Scientist: Our nanobody covers a largely helical surface of the chemotaxis protein CheY from Sporocytophaga, where hydrophobic side chains lie beside arginines.

The target is: MPYFNTILLVDDDFVNNFITERTLRRSNIAREVKTVRNGEEALTFLTEQINRTPELIILDVNMPEMNGIDFLKNFKKMVLEKNIKVVLLTSVISPGQESSISRLGFEDIMIKPFTEEKLLKILKKDLIAR

The starting binder is: QVQLQESGGGLVQAGGSLRLSCKASGIVSEIYYTTWYRQAPGKERELVALILSDGDNNTVDSVKGRFTISRDNVQNTVYLEMNNLKPEDTAVYYCNAHNRVTQEDYWGQGTQVTVSS

Predicted complex (target, then binder):
Amino acid sequence: MPYFNTILLVDDDFVNNFITERTLRRSNIAREVKTVRNGEEALTFLTEQINRTPELIILDVNMPEMNGIDFLKNFKKMVLEKNIKVVLLTSVISPGQESSISRLGFEDIMIKPFTEEKLLKILKKDLIAR
Amino acid sequence: QVQLQESGGGLVQAGGSLRLSCKASGIVSEIYYTTWYRQAPGKERELVALILSDGDNNTVDSVKGRFTISRDNVQNTVYLEMNNLKPEDTAVYYCNAHNRVTQEDYWGQGTQVTVSS
């Protein structure tokens, strides 16, 4: 199981944030979990917190203000994008949304709630593919 | 199937206290977390507190320090202890249970809390 220094959690859902933060902490997956409530706050964190660049972003698709797909469009333009893994965590996703995410180069989608098992499945896929 | 029954609501003066109960029956072993929501007239339903099956819990900032959520695994009951109540806390309070296996949510019928000034 890889250890991450910083994970960025992007979701406005209080229940999901509590469960995900707790699961990551109890599993020793992350030393630090930073939680923001929308895509704009996530972009601000990425641009302003250079010494805390996350290694993993856990991103909800359906958020108010800047949704997950709009965030990904902006994130894709950033230099640091290729050094950060993205996992989408959502309750529901439409085929159109899934298509848009795939065109942007992101393929790892997890249905809520977050669990260590679901994350390990995604991470093991990456290890096999290298 | 899970059925939820709320109780403990009522009329109380500002500064008072109430204890709400959410008793679960049916297939309760698959409940992952239980939440309390409230809905004031003309407003959207809002989350107040949550508790996991192992007892880990949290409350939203607006009620932090005044509300405490707890559980009794023998009685299959989740409690919301509300202290220092304010007129702004007036609402119908609902409990919700989330099933870990089916991902289904179950709702109670709600209990009215009215805080008079």

Numbering runs sequentially along each chain, with no antibody scheme. What forms the starting interface?

Colleague: All structures and binding effects here are computed, with none measured at the bench. The binder's Tyr33, Leu47, Leu50, Leu52, Asn58 and Val60 cover target Phe14, Val15, Phe18 and Ile19. Binder Asp54 and Asp56 form salt bridges with target Arg22, and Asp56 also pairs with target Arg26.

Scientist: What happens with Y32F and T35S in CDR1, plus T59D in CDR2?

Colleague: The variant is predicted to bind more weakly than the start, which remains the current lead. Phe32 leans further onto target Ile19, but Ser35 gives up a marginal contact with target Val15, and binder Asp56 leaves target Phe18. Position 59 still grazes target Phe14. These small shifts reveal no clear cause.

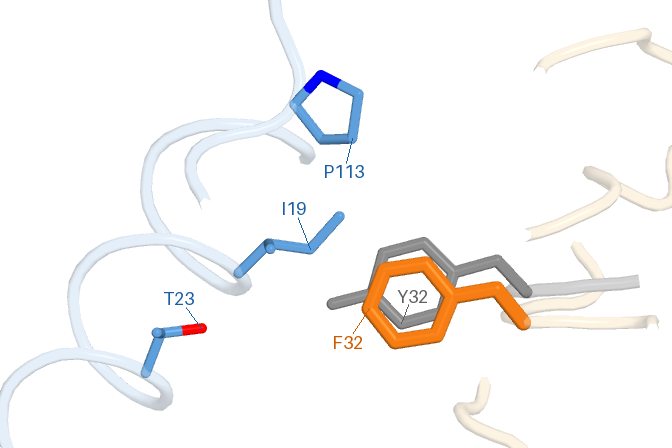
Y32F is shown near target Ile19, Thr23 and Pro113, with the old side chain gray, the new orange and target residues blue. In every panel, a dashed line is a polar contact in that particular model; a bond that most other predictions lack is treated as absent in the text.

Scientist: And D56Y and N57K in CDR2, with Q103R in CDR3?

Colleague: Predicted binding is far weaker, with no reliable placement of the binder. Asn57 and Gln103 are peripheral, so a plausible cause is losing Asp56's salt bridges while adding positive charge near the target's arginines.

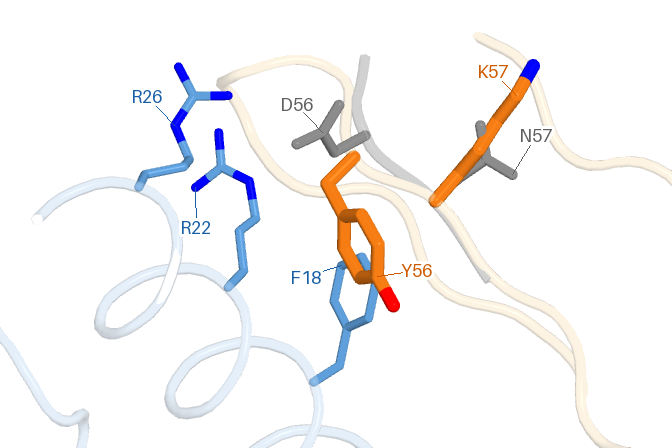
D56Y and N57K are overlaid on the earlier pose beside target Phe18, Arg22 and Arg26.

Scientist: What about L50H, L52P and D56V, all in CDR2?

Colleague: This is predicted to bind far more weakly, and its pose is uncertain. Both leucines originally touch target Phe18. Histidine is more polar, proline may distort the loop, and valine cannot form salt bridges.

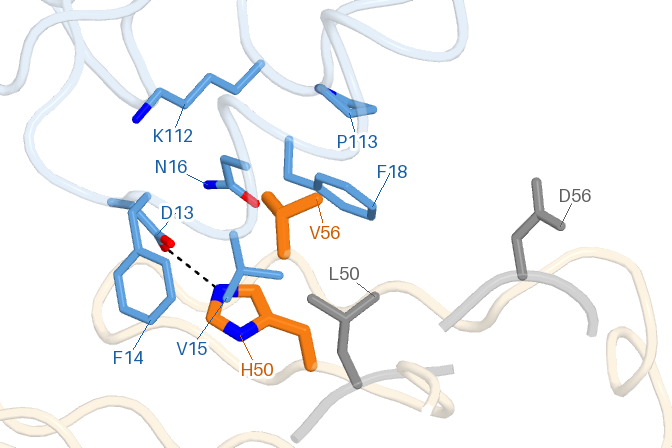
L50H and D56V appear with target Phe14, Val15 and Phe18.

Scientist: How do L50M, D54N and N57D fare?

Colleague: They give far weaker predicted binding. Neutral Asn54 cannot keep the salt bridge to target Arg22, and methionine may fit the hydrophobic patch differently, but no dependable structure settles the cause.

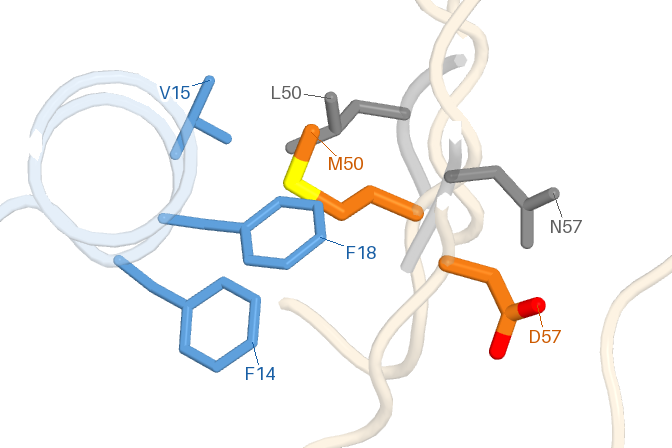
L50M and N57D appear with target Phe14, Val15 and Phe18.

Scientist: And the trial with Y33M, D56W and N57Y?

Colleague: It is predicted to bind far more weakly, with no trustworthy pose. It removes both the ring resting on target Val15 and Ile19 and the charge of binder Asp56, and either loss could matter.

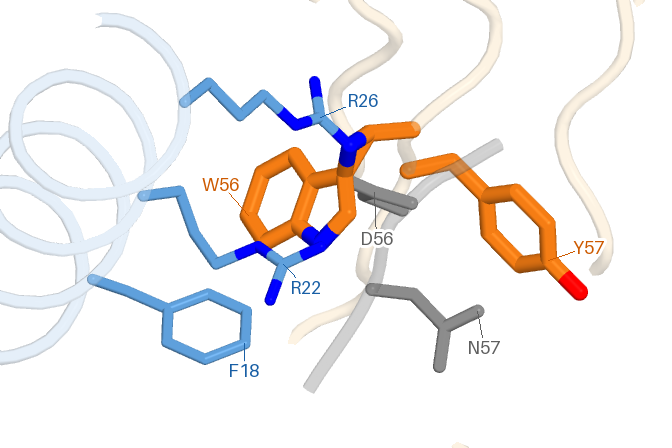
D56W and N57Y are drawn beside target Phe18, Arg22 and Arg26.

Scientist: What of L50M, D56L and N58D?

Colleague: Binding is expected to be far weaker than the start's, and the new contacts are uncertain. Positions 50 and 58 originally meet target Phe14 and Phe18. Leu56 removes the acid, a suspect shared with the tyrosine, valine and tryptophan variants there.

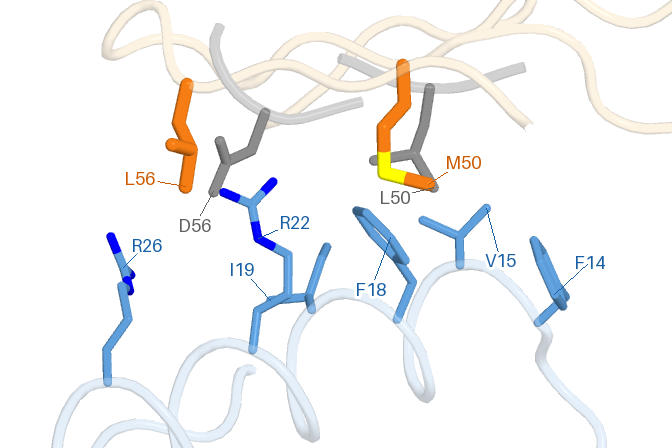
L50M and D56L appear with target Phe14, Phe18, Arg22 and Arg26.

Scientist: What do Y33F and D54F do?

Colleague: The pair is predicted to bind more tightly and becomes the current lead. Phe54 trades a salt bridge for packing against target Arg22 and Arg26, whose flat charged groups suit aromatic rings. Position 33 keeps target Ile19 and exchanges Val15 for Pro113. Binder Tyr32 gains hydrogen bonds to target Thr23 and the Phe114 backbone. These gains may outweigh the lost links from binder Asp56 to target Arg26 and from binder Val60 to target Phe14.

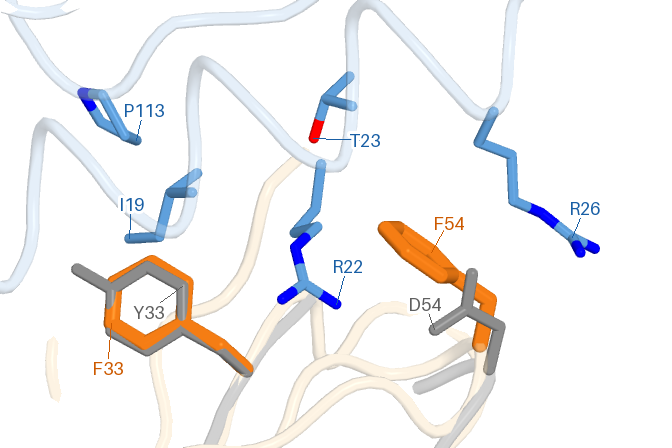
D54F and Y33F appear with target Ile19, Arg22, Arg26 and Pro113, the old binder overlaid on the new pose.

Scientist: How about Y32E, with E104K in CDR3?

Colleague: That is predicted to bind far more weakly, without a credible pose. Glu104 has no stable target contact, so losing Tyr32's ring and hydrogen bonds seems the likelier cause.

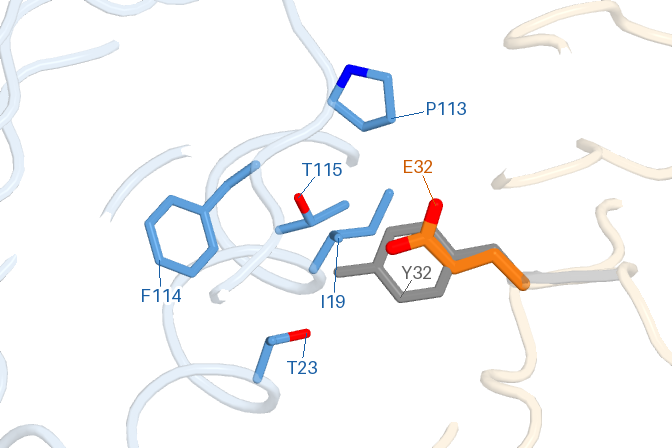
Y32E is overlaid on the earlier pose near target Ile19, Thr23 and Phe114.

Scientist: And F33Y, L52M and F54W?

Colleague: This combination is predicted to bind more tightly, and all three mutations carry forward. Trp54 keeps both target arginines and adds target Thr23, so its larger ring may help. Tyr33 has the same partners as Phe33, while Met52 holds target Phe18 and Ile19 but releases Arg22.

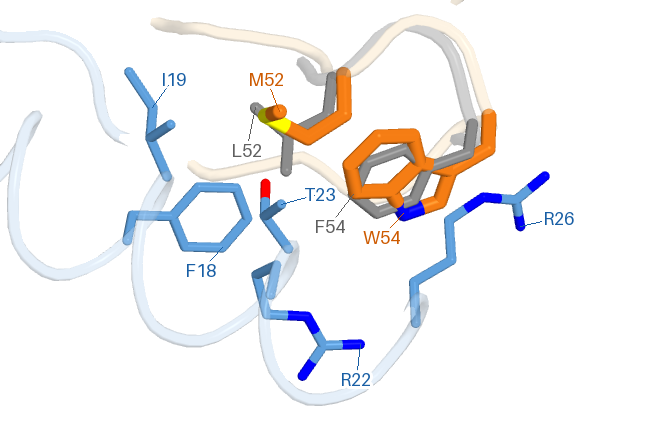
F54W and L52M appear with target Phe18, Ile19, Arg22, Thr23 and Arg26.

Scientist: What follows from Y32F and W54D, with H98R in CDR3?

Colleague: Weaker binding is predicted. Phe32, lacking the hydroxyl, loses the hydrogen bonds and retains only target Ile19. Asp54 replaces ring packing with salt bridges, and Arg98 loses histidine's contact with target Pro113. Binder Arg100 also parts from target Glu116.

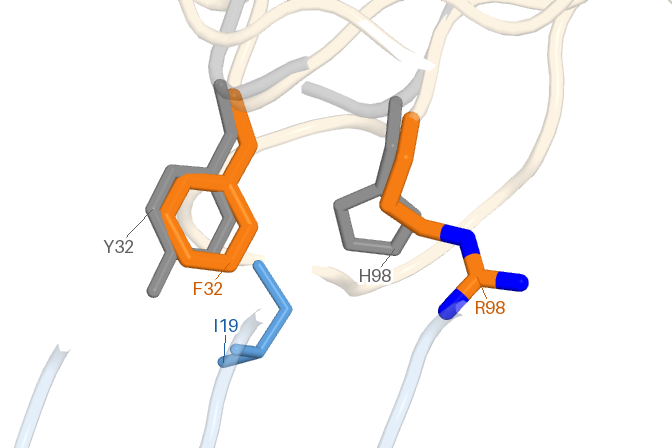
Y32F and H98R appear with target Ile19, the old binder overlaid on the new pose.

Scientist: What about Y33F, M52K and T59I?

Colleague: The variant is predicted to bind far more weakly and cannot be placed reliably. Phe33 occurs in an earlier lead and Thr59 is peripheral, which casts suspicion on Lys52, a charge where methionine meets hydrophobic target Phe18 and Ile19.

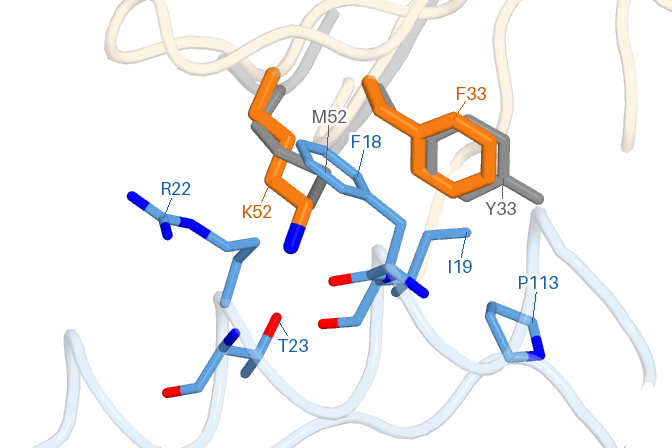
M52K and Y33F are overlaid on the earlier pose near target Phe18, Ile19 and Pro113.

Scientist: And L50G with N58D?

Colleague: Predicted binding is about unchanged, so the current lead stays. Glycine surrenders most of leucine's contact with target Phe18 and Ile19, while Asp58 keeps target Phe14 and Phe18. A new backbone hydrogen bond from binder Asn57 to target Arg22 may compensate.

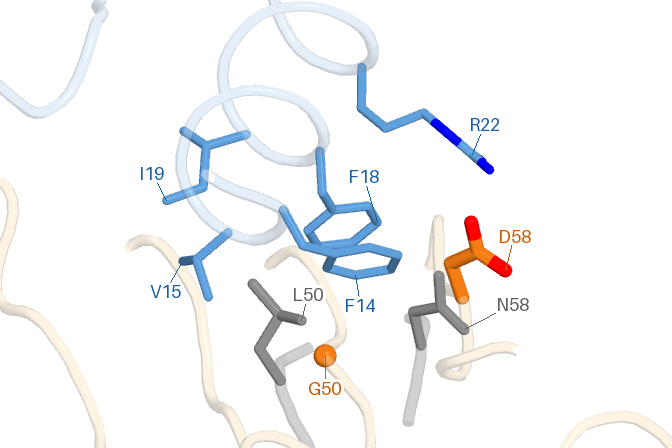
N58D and L50G are drawn with target Phe14, Phe18, Ile19 and Arg22.

Scientist: How do W54D and N57S compare?

Colleague: They are predicted to make the nanobody bind far more weakly. Asp54 pairs with target Arg22 and Arg26, yet binder Tyr32 loses its hydrogen bond to target Thr23, and binder Arg100 its bridge to target Glu116. Position 57 only brushes target Phe18 either way, suggesting that salt bridges cannot replace the tryptophan's packing.

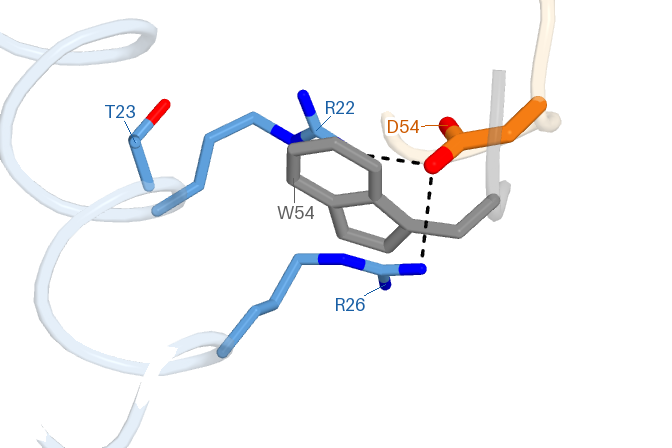
W54D appears beside target Arg22, Thr23 and Arg26.

Scientist: What happens with Y32L, D56E and N58V?

Colleague: This design is predicted to bind more weakly. Glu56 preserves the bridge to target Arg22, and Val58 still meets target Phe14 and Phe18. Leu32, however, loses tyrosine's hydrogen bonds and only skims the target, which may explain the decline. Binder Arg100 also loses its salt bridge.

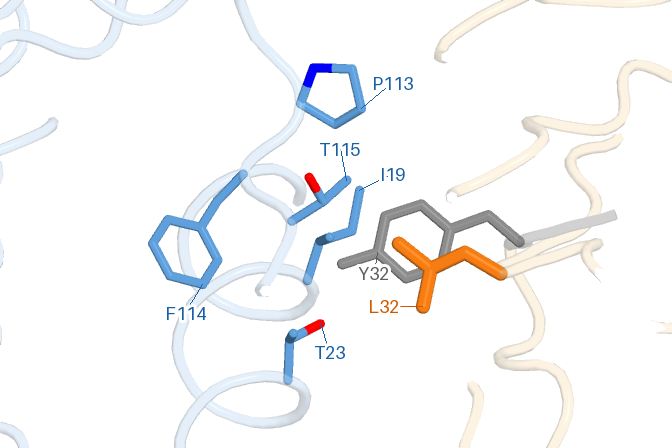
Y32L appears with target Thr23, Phe114 and Thr115.

Scientist: And L50I, M52L and N58D?

Colleague: The result is predicted to bind more tightly and becomes the current lead. Ile50 keeps target Phe18 and Ile19, Leu52 keeps target Phe18 while swapping Ile19 for Arg22, and Asp58 retains asparagine's partners. Branched side chains may fit more snugly, but the contacts do not clearly explain the gain.

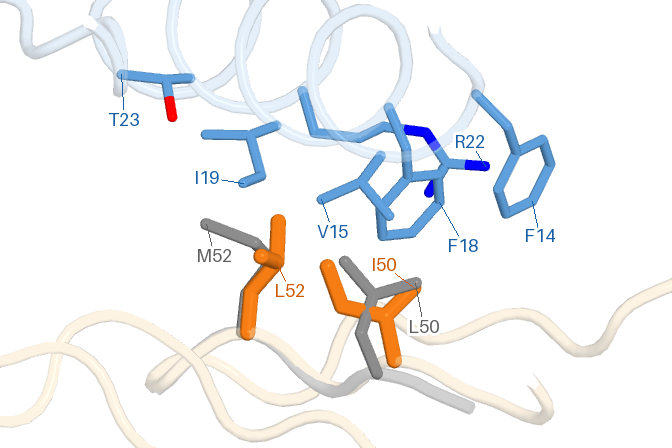
L50I and M52L are drawn with target Phe18, Ile19 and Arg22.

Scientist: Which design comes out best overall?

Colleague: That one, which is predicted to bind far more tightly than the start, with a confidently modelled interface. Its net mutations are L50I, D54W and N58D.

Its sequence is: QVQLQESGGGLVQAGGSLRLSCKASGIVSEIYYTTWYRQAPGKERELVAIILSWGDNDTVDSVKGRFTISRDNVQNTVYLEMNNLKPEDTAVYYCNAHNRVTQEDYWGQGTQVTVSS

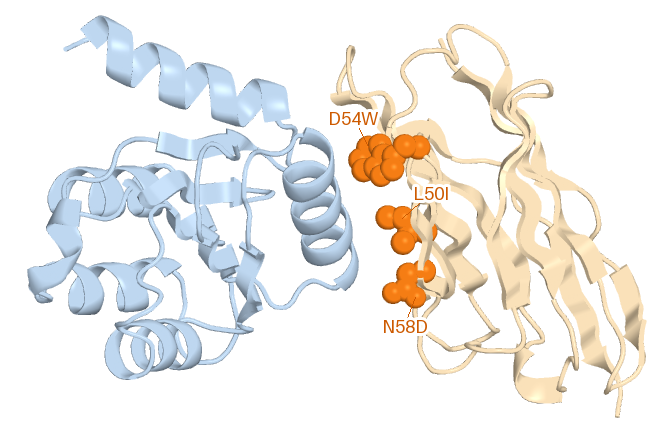
The whole final complex shows the target in pale blue, the binder in pale orange and side chains differing from the start as orange spheres.

Scientist: So what does this target want from a binder?

Colleague: The predictions favor tyrosine at binder position 32, hydrogen bonding to target Thr23 and the Phe114 backbone, and a large aromatic at 54 against target Arg22 and Arg26. They also favor an acid at 56 for target Arg22, an aromatic at 33, and hydrophobic side chains at 47, 50 and 52 over target Phe14, Val15, Phe18 and Ile19. Binder positions 50 and 58 appear to allow some variation. In CDR3, His98, Arg100 and Gln103 meet target Pro113, Glu116 and Lys118, respectively.

The predictions argue against replacing binder Tyr32, returning 54 to aspartate, removing the charge at 56, or putting lysine or proline at 52. Because every trial combines mutations, each preference remains an inference.